A minibinder against an OsmC subfamily peroxiredoxin

The binder covers a surface of an OsmC subfamily peroxiredoxin that has two main parts: a pair of strands with the loop that joins them, and a neighbouring helical patch where two phenylalanines sit among charged residues. Every structure and every effect on binding described here is computed rather than measured.

Target sequence: MDRKASARWEGGLKDGKGSVSTESGVLDAKYSFSKRFEDEKGTNPEELIGAAHASCFSMALSMILGEKGYTADSIETSAKVTLSQSDAGFDISKIHLDVVAEIDGADEAAFQEAAEAAKQNCPVSKVLNADISMTAKLKA

Starting binder, 86 residues: GPPDYEEANELYEAAYDKAPKEIQEKADVAWFVSGYYNILARNTNDPEKKENYRAEARYLLDMAIEAVQTGEEPEEMKEFLDDFYS

Here is the predicted structure of the unmutated complex.
């Protein structure tokens, strides 16, 4: 199975502008060097990776919970993607996942085991070369 | 002596999360433009241009560090941001 995404960039780094899109057409957004800092209507590569990671993790957690006999009423995942610098340039160095799930009758230990497995085994976690950490909570 | 560029970036990261969001957003502009000049310096063969790029990268990084460490916008940052958005 293949999924396709595209980007177009025009101009130099500082004054240029770009667009990013997916084959489905559901994502079609602008991005630029200056819009990283000014405009809530632009995107950036870091938040696109964060969105991919949070969504991938949530689906993996849902699947693993299902194998344990649980169905969550909700799984809310946020990803904090850290951009860092070295002499070599910019790196996406860390991603922290904050997870809150609402699951009737779930055992805390079973939930924590499932969340850790989802963090380790979701395809986006496996493709990233960043340090991945997690705080997972089962809503009372 | 003053920290090298790598150590200076560590100072920025260490202070970042405690700074007010408005300060984080302004400091990030200077921090990111600093990284741009650092890349230019690495890819420039002219010794004079290379040194100028390094000096600019360090000036902007020090400005960003001051902002996040103090939680306040430095006067030179106001001038930088006005020029950047002009």
């Amino acid at each position: 199975m293949d999924r396709k995404a595209s980007a177009r960039w025009e101009g130099g780094l500082k004054d240029g502008k770009g667009s990013v899109s997916t084959e489905s057409g559901v994502l079609d957004a602008k991005y630029s060097f200056s819009k990283r800092f000014e405009d809530e209507k632009g995107t950036n590569p870091e938040e696109l990776i964060g969105a991919a990671h949070a969504s991938c993790f949530s689906m993996a957690l849902s699947m693993i919970l299902g194998e344990k006999g649980y169905t969550a009423d909700s799984i809310e995942t946020s990803a904090k993607v850290t951009l860092s610098q070295s002499d070599a340039g910019f790196d996406i160095s860390k991603i922290h996942l904050d997870v809150v799930a609402e699951i009737d009758g779930a055992d805390e230990a079973a939930f924590q085991e499932a969340a850790e497995a989802a963090k380790q085994n979701c395809p986006v976690s496996k493709v990233l070369n960043a340090d991945i950490s997690m705080t997972a909570k089962l809503k009372a | 002596g003053p920290p090298d560029y790598e150590e200076a970036n560590e100072l920025y990261e260490a202070a970042y999360d405690k700074a007010p969001k408005e300060i984080q957003e302004k400091a990030d502009v200077a921090w990111f433009v600093s990284g741009y000049y650092n890349i230019l310096a690495r890819n420039t063969n002219d010794p004079e241009k290379k040194e100028n790029y390094r000096a600019e990268a360090r000036y902007l990084l020090d400005m960003a560090i001051e902002a996040v460490q103090t939680g306040e916008e430095p006067e030179e940052m106001k001038e930088f941001l006005d020029d950047f958005y002009s």

At the start, binder helix 1 lies along target residues S84 to D87. In binder helix 2, W31 rests against target L83, S84, Q85 and F90, while F32 spans the strands and target F33, R36 and F37. Binder helix 4 brings F84 to target K14 and F33, and Y85 to target E38. Each variant is compared with its parent, the best design up to that point.

The first variant carries W31→Q/F84→W, and its predicted binding is weakened relative to the parent. It cannot be placed reliably on the target, so its contacts are unknown. Glutamine removes the broad ring that lies against target L83 and F90, a plausible cost, but that effect cannot be separated from enlarging binder residue 84.

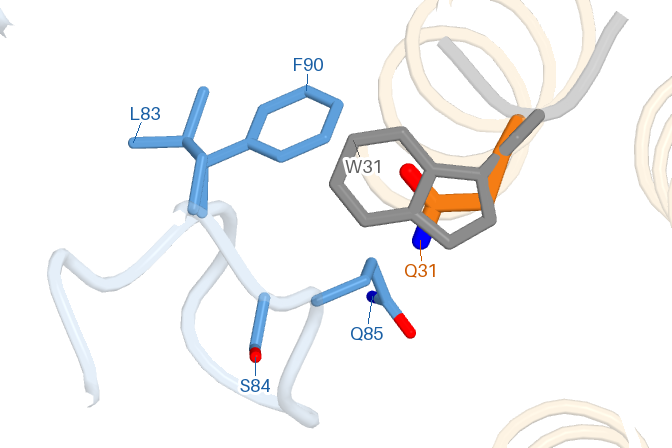
W31→Q beside target L83, S84, Q85 and F90, with the old side chain gray, the new one orange and target residues blue. These views use one predicted model apiece and draw its polar contacts as dashes; a bond that most other predictions lack is treated as absent in the text.

Y85→F is predicted to benefit binding, and this variant becomes the parent. The tyrosine in helix 4 lies against target E38, whereas the phenylalanine meets target F33 and S34. Without its hydroxyl, the ring probably suits this partly nonpolar patch better. The change also reaches further: binder F84 gains a backbone hydrogen bond to target K14, while binder E13 loses its hydrogen bond to target S84.

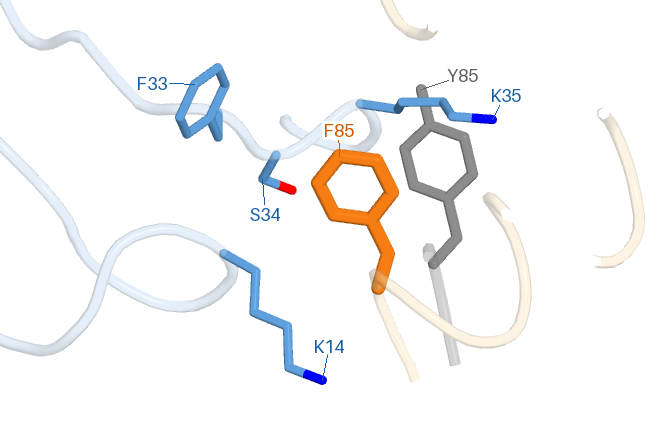
Y85→F near target K14, F33, S34 and K35, with the old binder laid onto the new pose.

Following W31→Y/D83→P, modelled binding is greatly reduced, and no dependable arrangement of the complex emerges. In the parent, binder W31 touches target Q85 and hydrogen-bonds to it through the backbone, while binder D83 only grazes target K14. The smaller ring may fit less well, and proline may distort helix 4, but neither change is tested alone.

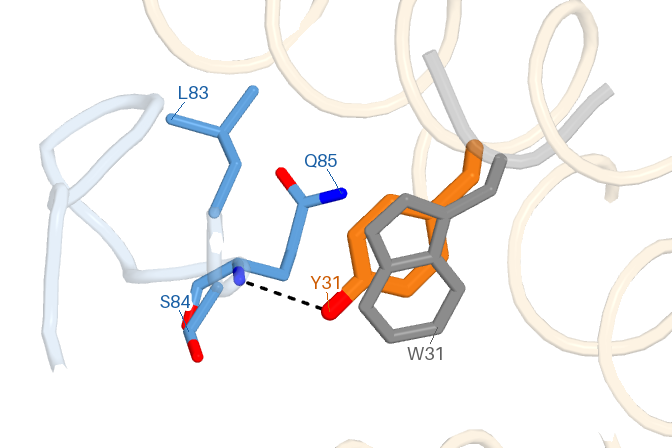
W31→Y beside target L83, S84 and Q85.

The F32→Y/N38→S/F84→W form is expected to grip the target more tightly, and all three substitutions are carried forward. Binder Y32 keeps the ring contacts with target F33, L83 and F90, and adds packing and a hydrogen bond with target R36. Binder W84 covers target F33 as well as K14, though the backbone bond to K14 goes. Binder S38 gives up the asparagine's hydrogen bond to the backbone of target S86. Wider aromatic coverage could explain the gain, but the credit belongs to the set.

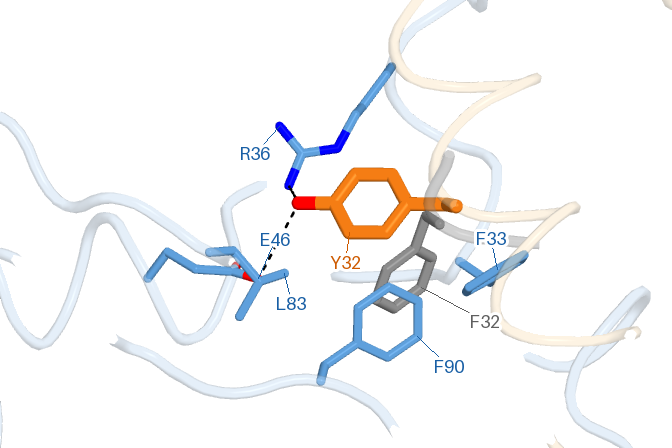
F32→Y among target F33, R36, E46, L83 and F90.

According to the prediction, the N9→I/I39→M variant binds worse than the parent. In helix 1, N9 hydrogen-bonds to the backbone of target Q85; isoleucine can touch that residue but has no polar side-chain group to offer it. In helix 2, methionine extends beyond target G89 to F90. The salt bridges from binder E13 and D17 to target K94 and K80 also disappear, so the polar losses may outweigh the added packing.

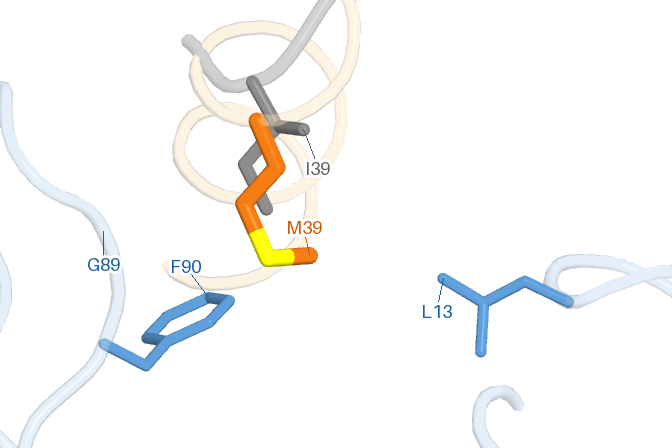
I39→M near target L13, G89 and F90.

E13→S, made alone, seems to hurt binding in the model. The glutamate in helix 1 forms a salt bridge with target K94, and the short, neutral serine finds no lasting partner. Binder Y32 also loses its hold on target R36. The simplest inference is that an acidic side chain long enough to reach the lysine is useful here.

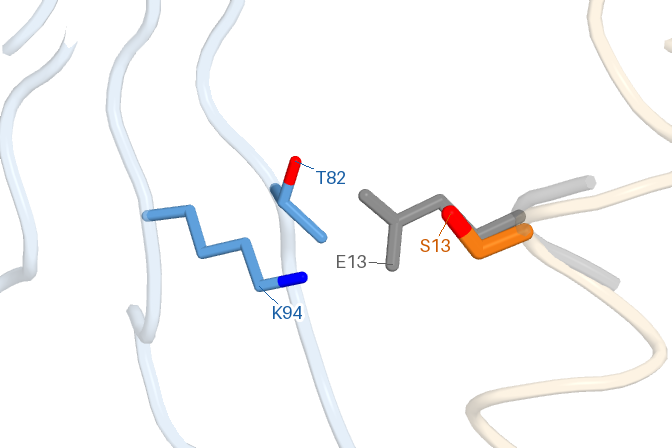
E13→S beside target T82 and K94.

For N9→D/D28→G/Y32→A, the computed verdict is weaker binding than the parent's. Binder D9 preserves the asparagine's contacts, and binder D28 has little contact to lose. Alanine at 32, however, retains only target F33, giving up R36, L83 and F90. Removing that ring is the likeliest cause, although glycine may also loosen helix 2.

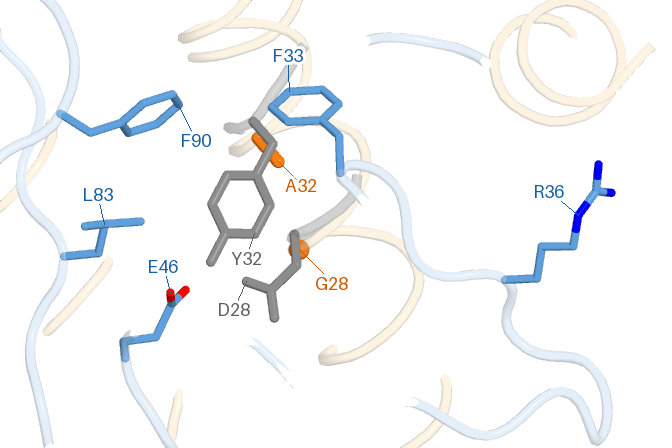
Y32→A and D28→G near target F33, R36, E46, L83 and F90.

W31→Y/W84→L is predicted to be detrimental to binding. Binder Y31 hydrogen-bonds to the backbone of target L83 and Q85, but no longer packs against L83 or S84. Binder L84 still meets target K14 and F33 with a smaller side chain, and binder Y32 loses its hydrogen bond to target R36. The new polar contacts apparently do not make up for replacing both tryptophans.

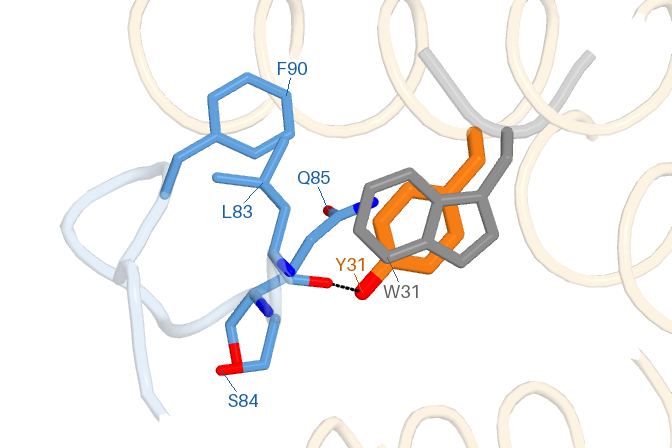
W31→Y against target L83, S84, Q85 and F90.

With E13→D/L61→R/F85→M, computed binding is reduced. Binder D13 keeps the salt bridge to target K94, and R61 in helix 3 makes no stable contact where leucine brushes target Q85. Binder M85 keeps target S34 but trades F37 for F33 and E38. Meanwhile binder W31 loses its packing against target L83, S84 and F90, which suggests a less favorable seating that cannot be traced to one substitution.

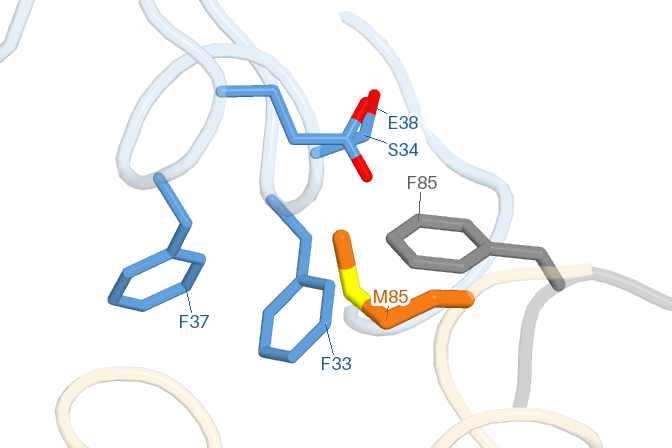
F85→M among target F33, S34, F37 and E38.

The E25→D/L81→K form is predicted to hold the target far less tightly, and its position on the target is uncertain. In the parent, binder E25 only skims target R36 and F37, whereas binder L81 rests against F37. Putting a charge at that nonpolar contact is a reasonable suspect, though aspartate is also a poorer helix former than glutamate.

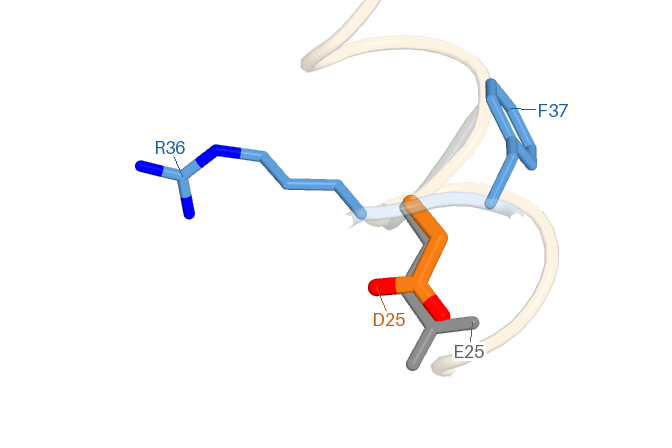
E25→D near target R36 and F37, with the variant laid onto the earlier design's pose.

The prediction has Y5→W/K26→Y/W84→M binding far worse than the parent. All three positions touch the target beforehand: binder Y5 lies along target Q85, S86 and D87, binder K26 against target F37, and binder W84 against target K14 and F33. The variant yields no trustworthy complex, so contacts cannot show which disturbance matters.

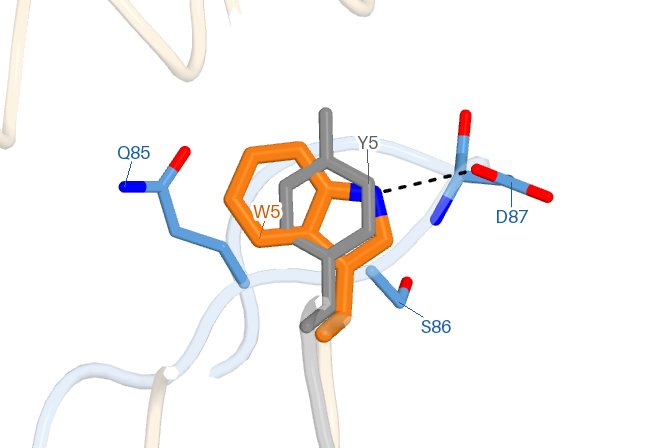
Y5→W beside target Q85, S86 and D87.

D28→K/R42→F appears to help modelled binding, and the pair passes into the parent. Binder D28 hardly reaches target R36, while the longer lysine lies against target F37. Binder F42 stays on target A88 without the arginine's hydrogen bond to that residue's backbone. Better nonpolar contact along helix 2 may be the reason. The gain comes even though binder Y32 loses its hydrogen bond to target R36 and binder D17 its salt bridge to target K80, so neither link looks essential.

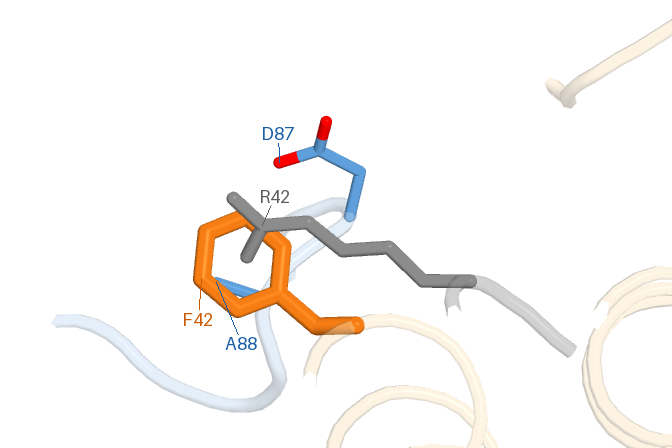
R42→F beside target D87 and A88.

For N9→H/K28→M/Y36→L, predicted binding is greatly weakened. Binder H9 loses the hydrogen bond to the backbone of target Q85, and binder M28 leaves target F37. In helix 2, L36 keeps target L13 and F33 but drops K14. The salt bridge from binder E13 to target K94 goes too. With losses in several regions, no single substitution can be blamed.

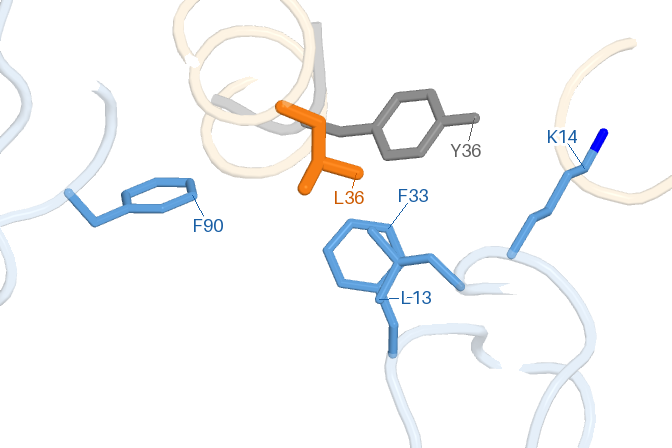
Y36→L among target L13, K14, F33 and F90.

P3→Y/E25→K is expected to be beneficial for binding, and both substitutions are kept in the new parent. Neither position, one in the binder's N-terminal loop and the other in helix 2, makes a lasting target contact before or after. The only added contact is between binder L61 and target Q85, so the contacts leave this improvement largely unexplained.

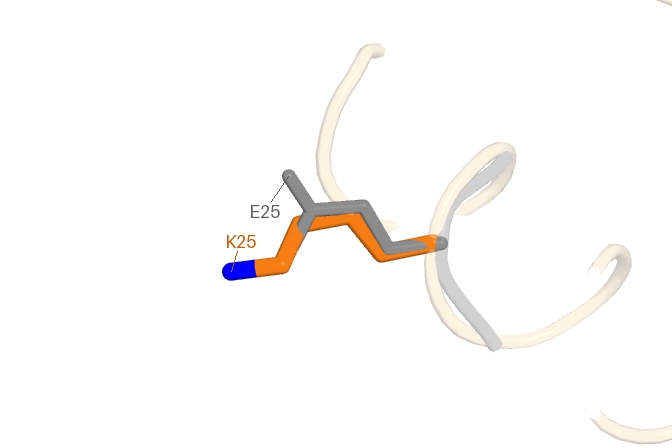
E25→K, with no target residue close enough to be drawn.

After Y5→H/W31→Q/S38→Q, modelled binding falls sharply. Binder Q31 keeps the backbone hydrogen bond to target Q85 but none of the tryptophan's packing. Binder H5 hydrogen-bonds to target Q85 while leaving S86 and D87, and binder Q38 bonds to the backbone of target S86. Binder N9 and E13 lose their polar links as well. The new hydrogen bonds seem a poor exchange for the ring packing and the helix 1 contacts.

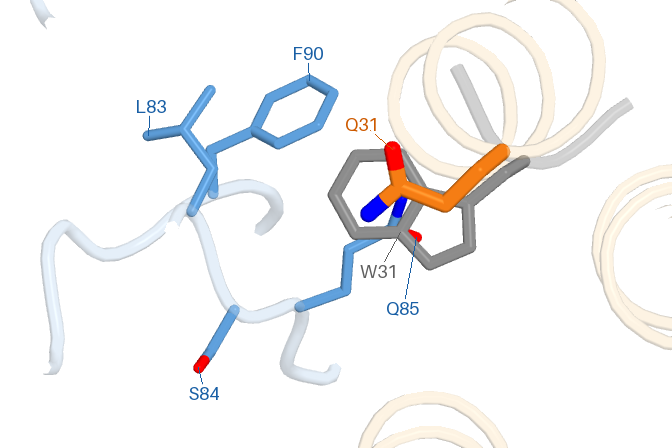
W31→Q against target L83, S84, Q85 and F90.

The I39→H/F85→I form has a far weaker predicted grip on the target. Binder I39 sits against target L13 and F90, both nonpolar, whereas the more polar histidine only grazes target G89. Binder I85 meets target F33 in place of F37 and E38, and binder Y36 loses target K14 and F33. Poorer hydrophobic fit at either substituted site could account for the drop.

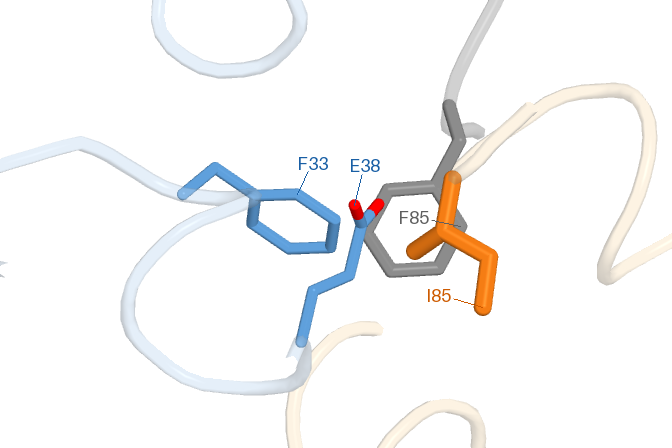
F85→I near target F33 and E38, with the old binder laid onto the new pose.

By the prediction, E13→M/W84→F binds worse than the parent. Methionine cannot form the salt bridge to target K94, and binder F84 keeps target K14 and F37 but loses F33. The backbone hydrogen bond from binder G35 to target Q85 also goes. The result agrees with the earlier cost of removing the charge at 13, although the smaller ring may contribute.

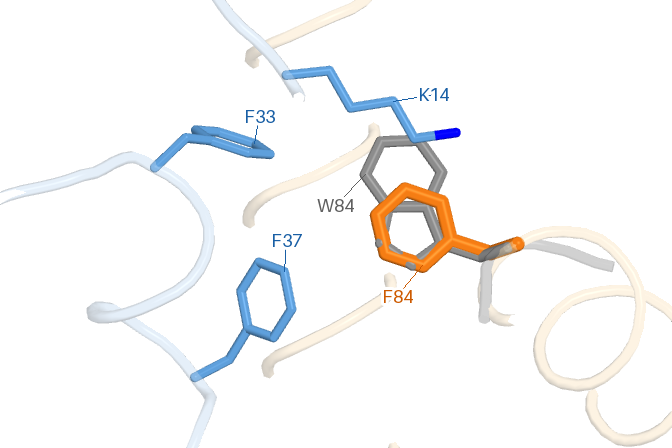
W84→F beside target K14, F33 and F37.

The best design overall is the parent formed by P3→Y/E25→K. It differs from the start by P3→Y/E25→K/D28→K/F32→Y/N38→S/R42→F/F84→W/Y85→F, is predicted to bind far better, and has a confidently modelled interface.

Final binder: GPYDYEEANELYEAAYDKAPKEIQKKAKVAWYVSGYYSILAFNTNDPEKKENYRAEARYLLDMAIEAVQTGEEPEEMKEFLDDWFS

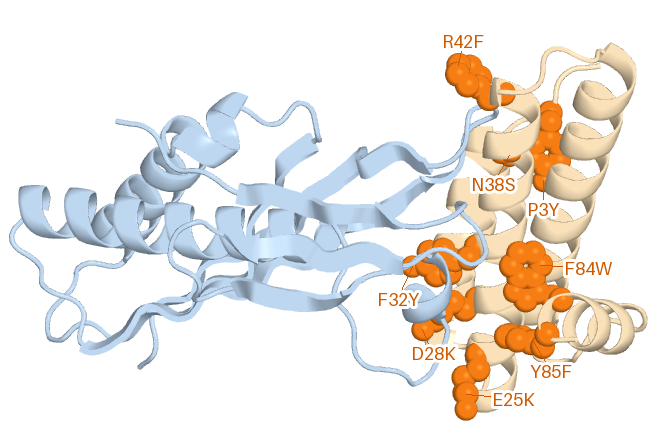
The whole final complex, with the target pale blue, the binder pale orange and side chains that differ from the start as orange spheres.

The predictions favor a binder that covers this target's nonpolar residues with large rings. In helix 2, that means W31 against target L83, S84, Q85 and F90, an aromatic at 32 spanning target F33, F37 and F90, and Y36 and I39 against target L13. In helix 4, they favor W84 over target K14, F33 and F37, with phenylalanine beside it at 85. Binder K28 on target F37 and binder F42 on target A88 are favored as a pair. Helix 1 supplies the polar complement, with N9 bonding to the backbone of target Q85 and an acidic residue at 13 facing target K94, while binder Y5 lies along the target loop.

Only the preferences for phenylalanine over tyrosine at 85 and glutamate over serine at 13 rest on single substitutions; the others are inferred from combined changes. With that limit, the predictions argue against replacing binder W31, shrinking the rings at 32 and 84, neutralizing 13, putting polar or charged side chains at 39 and 81, or placing proline in helix 4. On this surface, they give little support to trading aromatic packing for an extra hydrogen bond.